Scientist: The surface our minibinder covers is a mostly helical face of Prp, a ribosomal processing cysteine protease from Synergistales.

The target sequence is: MTEISVGLKDGKKVALVAAGHTGFSGRGSDVVCAGVSALVQALFYGFQEVLKEKGLRSAIDGEKTKMSLDWSACPSQAGDVIAETVIGSLKEIARVYPDHVRILEVHVNELDF

The starting binder is: MKDRIKELKKAIAELAKTNVPKFKEQKKKDGFSDEEIELAVEAYKGAFAQAYNILSEREAEAD

Predicted complex (target, then binder):
């Protein structure tokens, strides 16, 4: 089970936390995990290497079970575009594979970075 | 805005080019079968392609 927590502030998506479960198993679940991983990597790379805004915060838990990105301090239209693209795609995966991917939208202050 | 979306598209394409081989190699090291690796790699590549295509739609919509 992969859990995606999306942080909201003033109705806008401003952060994302991706947490994987180590009990992830089965051949079908590898395919879902692969798609999720690509999308999360695209989001991080887009913010970190293309937009490069001051105030961007990112972290990877040393055990590779949690990745977080917080762009609340550096709002931009391009940032909104990549975030909407990736999160929308993740929501579609979660809709098709609800037993493998779960998406929660919460206020950014409630995120467990 | 169109220029920034174009930059994001290029970045996703380059990320896929760099990371698809790494992803495949990691699955081999993790002991997955050739069939499992093929399916996972296609899903991984497909997800990058989908994000790229959506950004292309958004680029065309940016006026």
């Amino acid at each position: 089970m992969t859990e995606i927590s999306v942080g909201l502030k003033d109705g806008k998506k401003v952060a994302l936390v991706a947490a994987g479960h180590t009990g992830f198993s089965g051949r079908g679940s590898d395919v879902v995990c692969a798609g999720v991983s690509a999308l999360v990597q695209a989001l991080f790379y887009g913010f970190q290497e293309v937009l490069k805004e001051k105030g961007l915060r990112s972290a990877i838990d040393g055990e590779k079970t949690k990745m977080s990105l917080d762009w609340s301090a550096c709002p931009s239209q391009a940032g909104d575009v990549i975030a909407e693209t990736v999160i929308g795609s993740l929501k579609e995966i979660a809709r098709v594979y609800p037993d493998h991917v779960r998406i929660l939208e919460v206020h950014v202050n409630e995120l467990d970075f | 805005m169109k220029d920034r979306i174009k930059e994001l598209k290029k970045a996703i394409a380059e990320l896929a080019k760099t990371n698809v081989p790494k992803f495949k190699e990691q699955k081999k090291k993790d002991g997955f079968s050739d069939e499992e690796i093929e399916l996972a790699v296609e899903a991984y590549k497909g997800a990058f392609a989908q994000a790229y295509n959506i950004l292309s739609e958004r680029e065309a919509e940016a006026d």

Colleague: Two binder helices lie across that face, which is largely nonpolar with a few polar side chains. Every structure and binding change here is a computational prediction, not an observation.

Scientist: The first step changes binder Ile12 to Phe, Ala43 to Met and Phe48 to Met. They touch target Ala42, Val31 and Ala38, respectively. What happens?

Colleague: The variant ranks far worse, with no reliable pose. Two side chains grow against the target, so crowding is plausible. The starting design remains the parent sequence, which changes only when a variant beats it.

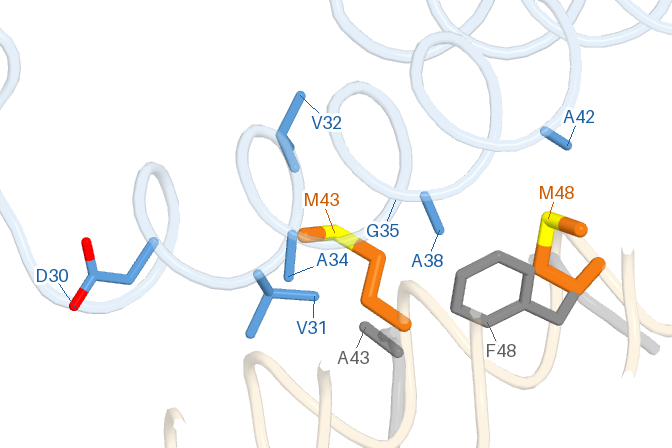
Ala43 to Met and Phe48 to Met, overlaid on the parent pose near target Val31 and Ala38, with old side chains gray, new ones orange and target residues blue. Only one of the repeated predictions is pictured each time, with dashes for its possible hydrogen bonds; the text counts only contacts that most of the models share.

Scientist: What about Met1 to Asp, Arg4 to Tyr and Arg58 to Leu? Met1 covers target Gln77, Ala78 and Val81. Arg4 touches Leu51 and Ala78 and hydrogen-bonds to the backbone of Val50 and Leu51, while Arg58 rests on Val81.

Colleague: Binding is predicted to diminish sharply, and the binder's placement becomes uncertain. Aspartate may suit that mostly nonpolar patch poorly, and tyrosine cannot reproduce arginine's hydrogen bonding.

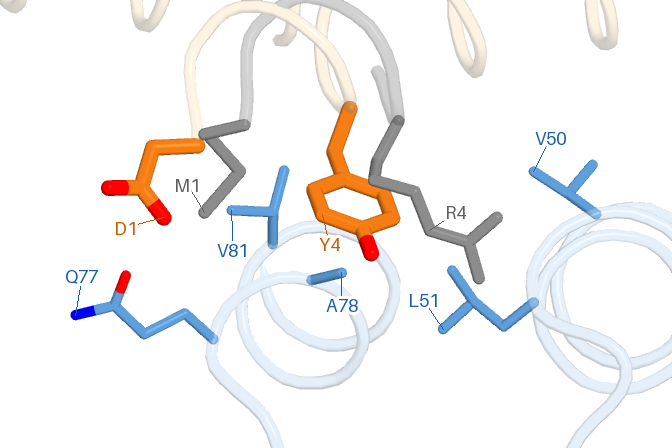
Arg4 to Tyr and Met1 to Asp beside target Val50, Leu51, Gln77, Ala78 and Val81.

Scientist: Next come Ile5 to Leu, Asn19 to Gln, Ala47 to Val and Arg58 to Met. Ile5 and Arg58 touch target Val81, Asn19 hydrogen-bonds to Gln41, and Ala47 meets Gly35 and Leu39.

Colleague: These are predicted to be strongly deleterious, leaving no dependable pose. Alanine facing glycine suggests a close approach with little room for valine, though any of the four could be responsible.

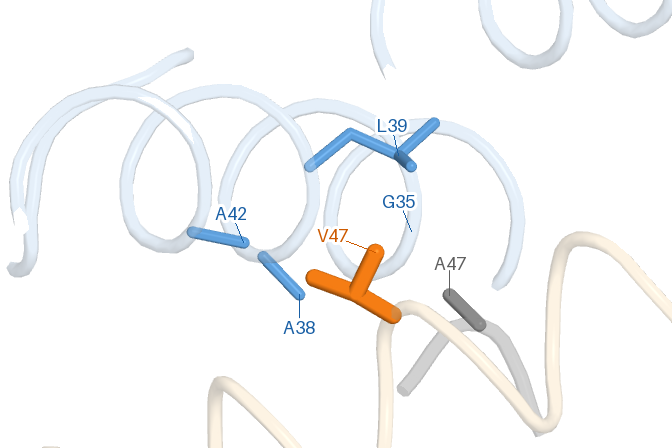
Ala47 to Val opposite target Gly35, Ala38 and Leu39.

Scientist: And Arg4 to Met, Ile5 to Val and Leu15 to Trp? Arg4 binds the target backbone at Val50 and Leu51, Ile5 touches Val81, and Leu15 lies on Gln41 and Tyr45.

Colleague: That ranks much worse, and the model cannot place it confidently. Methionine lacks arginine's hydrogen-bond donors, and tryptophan may be too bulky.

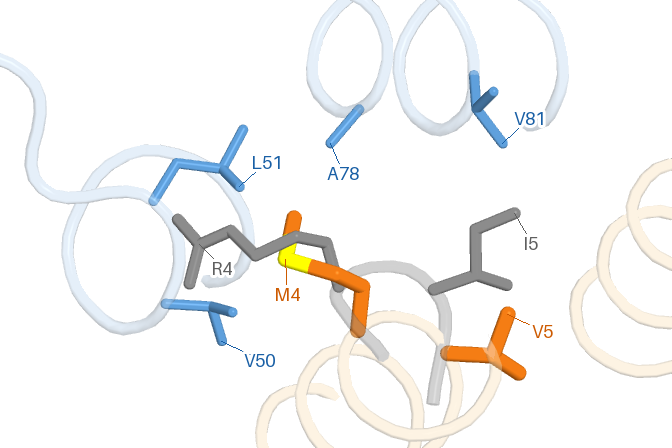
Arg4 to Met and Ile5 to Val, overlaid on the parent pose near target Val50, Leu51 and Val81.

Scientist: Consider Phe32 to Tyr, Ala43 to Val, Gln50 to His and Ala51 to Val. Phe32 touches target Asp30 and Ala43 touches Val31. Gln50 only grazes target Ser89, as Ala51 does Leu39 and Thr85.

Colleague: The set ranks better and becomes the parent sequence. Tyr32 and Val43 keep those partners, His50 hydrogen-bonds to Ser89, and Val51 settles on Thr85. Binder Leu39 also reaches Val31, although Met1 loses Ala78 and Leu55 loses Thr85. Modest enlargements may fill spare room, but no single mutation can take the credit.

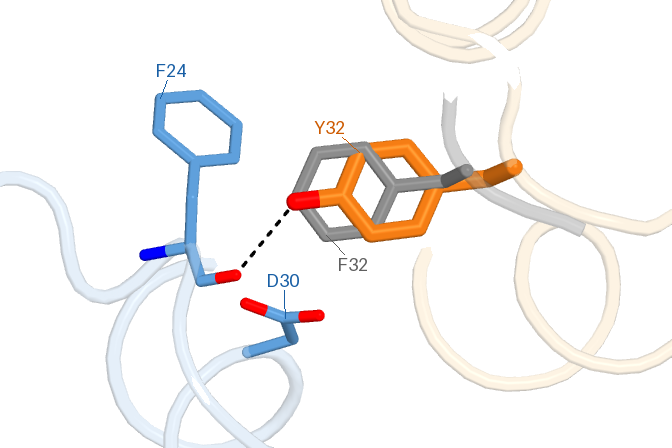
Phe32 to Tyr next to target Phe24 and Asp30.

Scientist: From there, how about Val43 to Leu, Leu55 to Gly and Arg58 to Lys? They contact target Val31, Ile82 and Val81, respectively.

Colleague: A large drop in binding is predicted, without a trustworthy pose. Glycine removes a nonpolar side chain and tends to destabilize helices, while leucine may overfill position 43.

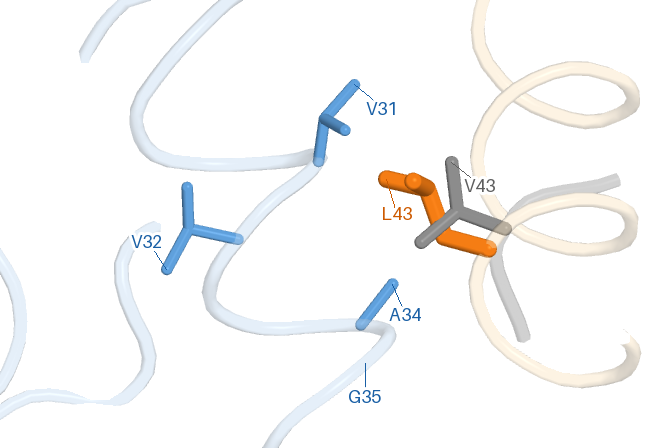
Val43 to Leu, overlaid on the parent pose by target Val31, Ala34 and Gly35.

Scientist: Then we have Met1 to Leu, Ile54 to Leu and Asp63 to Asn. Met1 touches target Gln77 and Val81, Ile54 touches Thr85, and Asp63 has no stable partner.

Colleague: They are predicted to boost binding greatly, giving a new parent sequence. Leu1 covers Gln77 and Ala78, Leu54 stays on Thr85, and Asn63 remains free. Arg4 actually loses target Leu51, and His50 loses its hydrogen bond, so the contacts don't explain the gain. Leucine at 54 might favor the helix more than isoleucine.

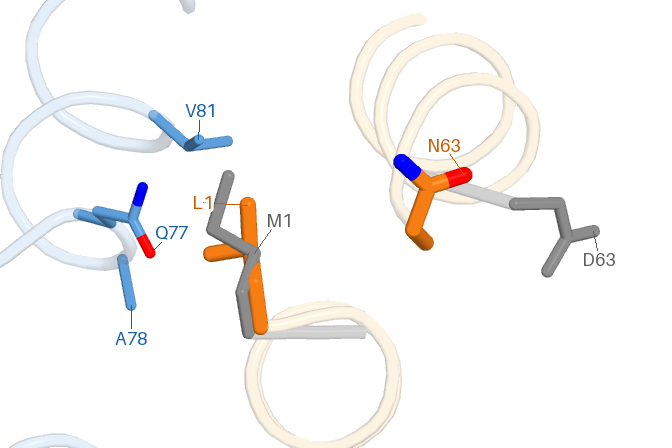
Met1 to Leu and Asp63 to Asn, with target Gln77, Ala78 and Val81.

Scientist: What do Ile12 to Phe, Phe23 to Trp and Lys27 to Pro do? Ile12 sits on target Ala42, Phe23 on Ala34, and Lys27 now has no lasting contact.

Colleague: The result ranks far worse. Yet Phe12 adds target Gly46 and Ile82, Trp23 adds Phe24 and a hydrogen bond to Ser37, and Pro27 meets Phe24. Arg4 regains Leu51 and pairs with Glu53, while Leu15 loses Gln41. Proline within a helix, or strain from the larger rings, may outweigh the extra contacts.

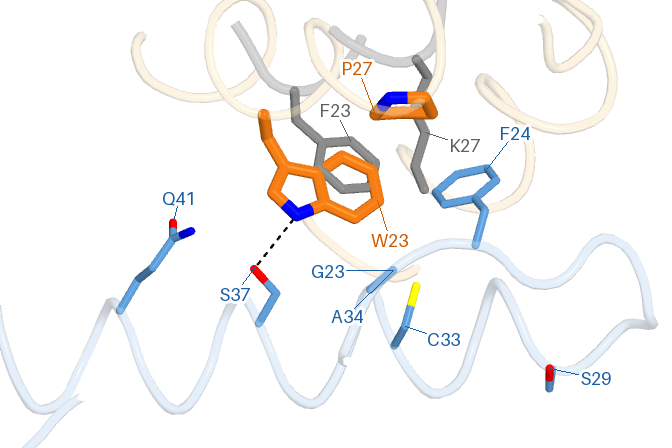
Phe23 to Trp and Lys27 to Pro near target Phe24, Ala34 and Ser37.

Scientist: How do Leu8 to Val, Ile12 to Leu and Phe48 to Val fare? Leu8 spans target Gly46, Val50 and Leu51, Ile12 touches Ala42, and Phe48 covers Ala38 and Ala42.

Colleague: They are predicted to be highly deleterious, and no clear pose emerges. Two shorter side chains probably leave gaps in the nonpolar center.

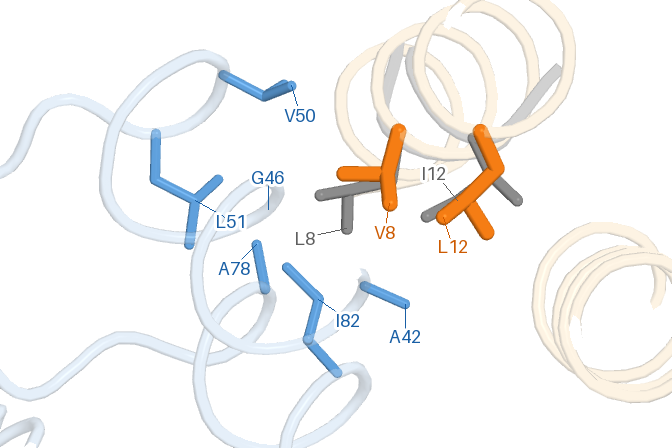
Leu8 to Val and Ile12 to Leu facing target Ala42, Gly46, Val50 and Leu51.

Scientist: Take binder Asp30 to Tyr, Leu39 to Ile and Arg58 to Tyr. Asp30 has no regular partner, Leu39 touches target Val31, and Arg58 touches Val81.

Colleague: This is predicted to be about neutral, so the parent sequence stays. Tyr30 finds no steady partner, Ile39 just brushes Arg27 and Val31, and Tyr58 keeps Val81. Binder Arg4, His50 and Val51 recover contacts with target Leu51, Ser89 and Thr85. Small gains and losses may cancel.

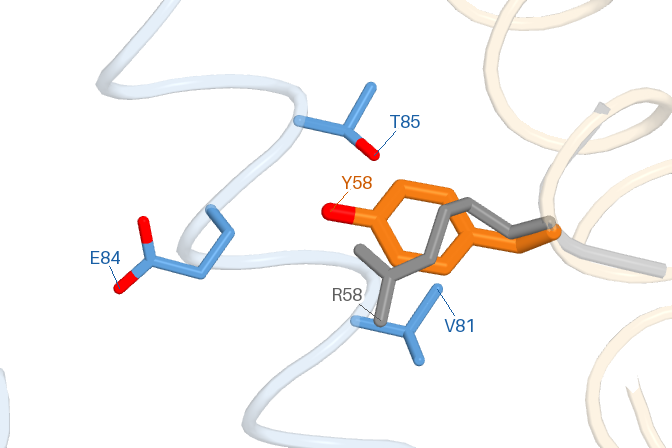
Arg58 to Tyr beside target Val81, Glu84 and Thr85.

Scientist: Suppose Arg58 to Tyr comes with Leu8 to Ala and Ile12 to Met, changing the residues on target Val81, the Val50 patch and Ala42?

Colleague: That ranks much worse and has no convincing pose. Tyr58 is tolerated in the previous step, so suspicion falls on the other two. Alanine probably cannot fill the space Leu8 occupies.

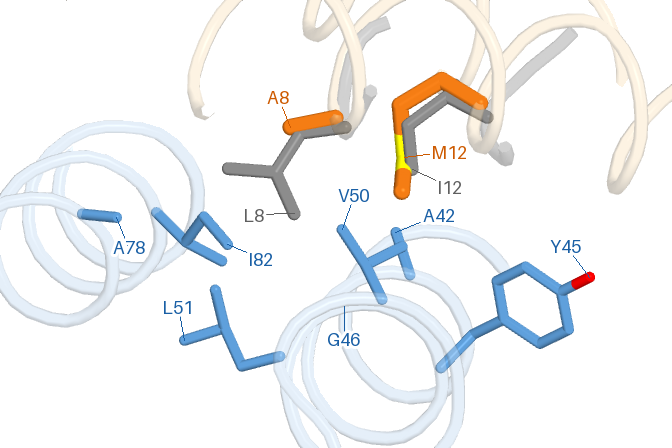
Leu8 to Ala and Ile12 to Met opposite target Ala42, Gly46, Val50 and Leu51.

Scientist: And Asn19 to Tyr with Lys27 to Tyr? Asn19 hydrogen-bonds to target Gln41, while Lys27 has no steady contact.

Colleague: Predicted binding diminishes greatly. Tyr19 scarcely reaches Gln41, although Tyr27 hydrogen-bonds to the target's Asp30 backbone and Arg4 regains Leu51. Losing the short polar link to Gln41 may be the cost.

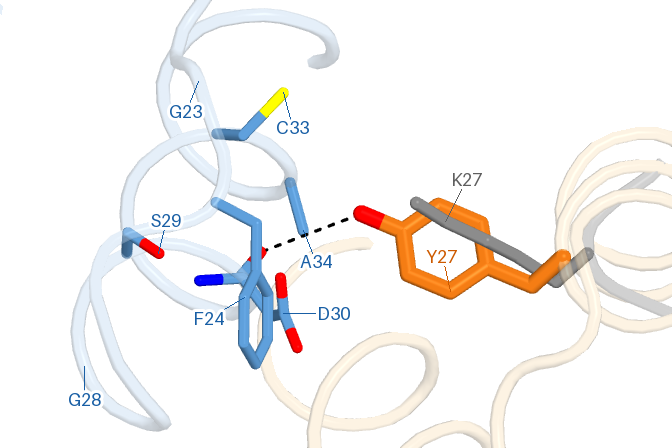
Lys27 to Tyr near target Phe24, Asp30 and Ala34.

Scientist: What of Leu15 to Phe, at target Gln41 and Tyr45, and binder Leu39 to Tyr, at target Val31?

Colleague: The pair ranks worse. Both rings keep the old partners, but Asn19 loses its hydrogen bond to Gln41. The bulkier Phe15 may disturb that neighboring link.

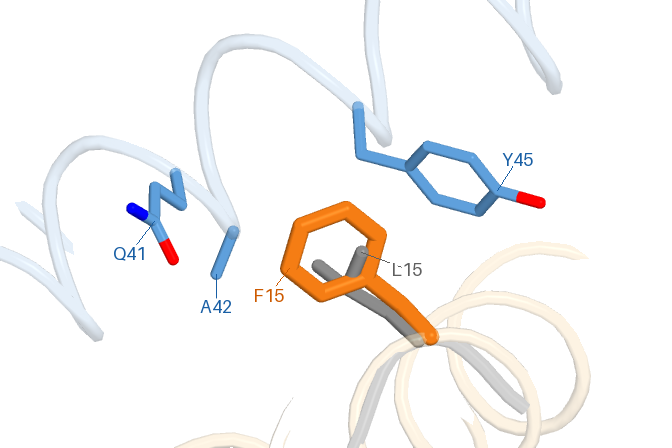
Leu15 to Phe against target Gln41, Ala42 and Tyr45.

Scientist: Now Tyr32 to His, Ala40 to Met and Leu55 to Lys. Tyr32 has no firm contact in this parent sequence, Ala40 grazes target Ala34, and Leu55 lies on Ile82 and Thr85.

Colleague: The combination is predicted to be very deleterious, with its pose unresolved. Lysine puts a charge against nonpolar Ile82, a plausible penalty, and Met40 may be cramped.

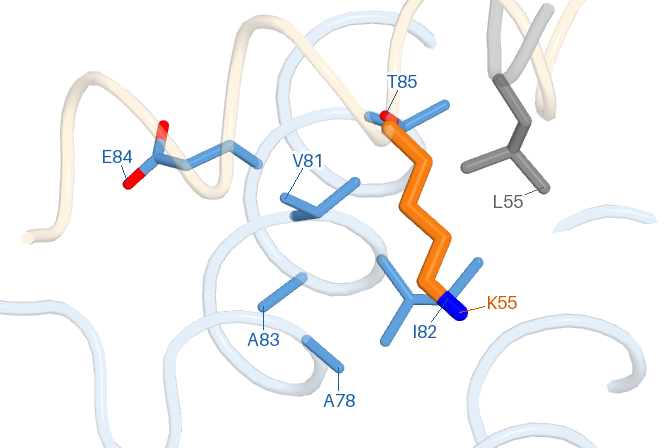
Leu55 to Lys, overlaid on the parent pose by target Val81, Ile82 and Thr85.

Scientist: How about Glu7 to Ala and Ala11 to Gly? Glu7 skims target Val50, and Ala11 touches Tyr45.

Colleague: These are predicted to be beneficial and enter the parent sequence. Ala7 still skims Val50, Gly11 only brushes Tyr45 and Val50, and Arg4 gains a salt bridge to target Glu53. Removing Glu7 might free Arg4, or the trimming might ease the fit. The bridge also appears in the far worse Pro27 variant, so it guarantees nothing.

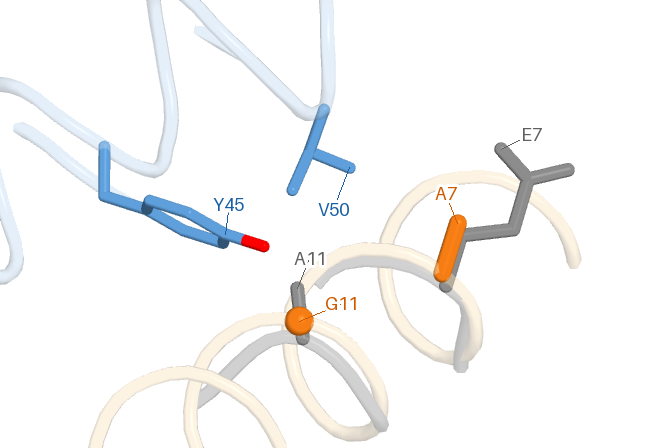
Ala11 to Gly and Glu7 to Ala beside target Tyr45 and Val50.

Scientist: What happens with Arg4 to Asn, Glu36 to Gln, Phe48 to Thr and Arg58 to Ile? Arg4 and Glu36 form salt bridges with target Glu53 and Arg27, Phe48 covers Ala38 and Ala42, and Arg58 touches Val81.

Colleague: It ranks far worse. Asn4 touches Leu51 and Ala78 and Ile58 keeps Val81, but both bridges vanish and Thr48 hardly reaches Ala38. Leu15 gains Ala42, while Ile5, Tyr44 and Leu55 each lose a partner. Lost charge pairing and thinner packing probably both contribute.

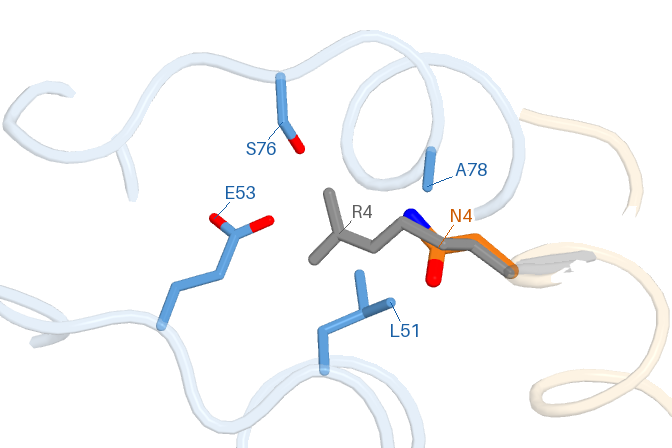
Arg4 to Asn near target Leu51, Glu53 and Ala78.

Scientist: Which design is best overall?

Colleague: It carries Phe32 to Tyr, Ala43 to Val, Gln50 to His and Ala51 to Val, then Met1 to Leu, Ile54 to Leu and Asp63 to Asn, then Glu7 to Ala and Ala11 to Gly. It ranks far better than the start, with a confidently predicted interface.

Its sequence is: LKDRIKALKKGIAELAKTNVPKFKEQKKKDGYSDEEIELAVEVYKGAFAHVYNLLSEREAEAN

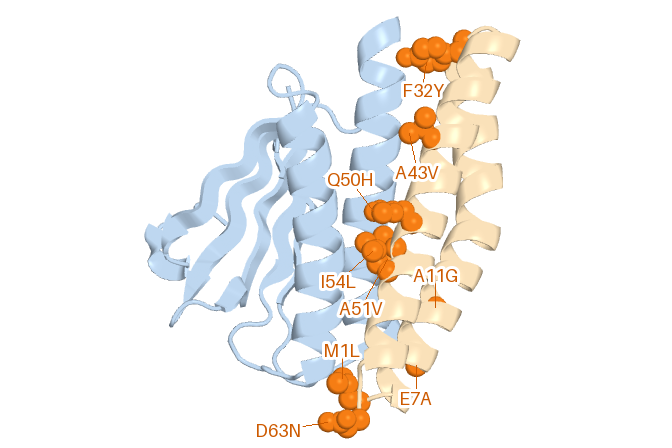
The whole final complex, with the target pale blue, the binder pale orange and side chains that differ from the start as orange spheres.

Scientist: So what does this target want from a binder?

Colleague: The predictions favor a closely fitted nonpolar center. Binder Leu8 covers target Gly46, Val50, Leu51 and Ile82, Ile12 and Phe48 meet Ala42, and Leu15 lies on Tyr45. Compact Val43 and Ala47 face target Val31 and Gly35. Leucines at 1, 54 and 55 cover Ala78, Thr85 and Ile82, with Ile5 on Val81. Small side chains appear to suit 7 and 11.

Polar links surround that center: binder Asn19 and Tyr44 to target Gln41, Tyr32 to Asp30, Arg4 to Glu53, and Glu36 to Arg27.

Because the mutations come in groups, individual preferences are inferences. Still, the predictions argue against shrinking Leu8 or Phe48, replacing Ile12, Arg4 or Asn19, and putting large rings at 15, glycine or lysine at 55, or proline within a helix. They favor a good fit over simply adding contacts.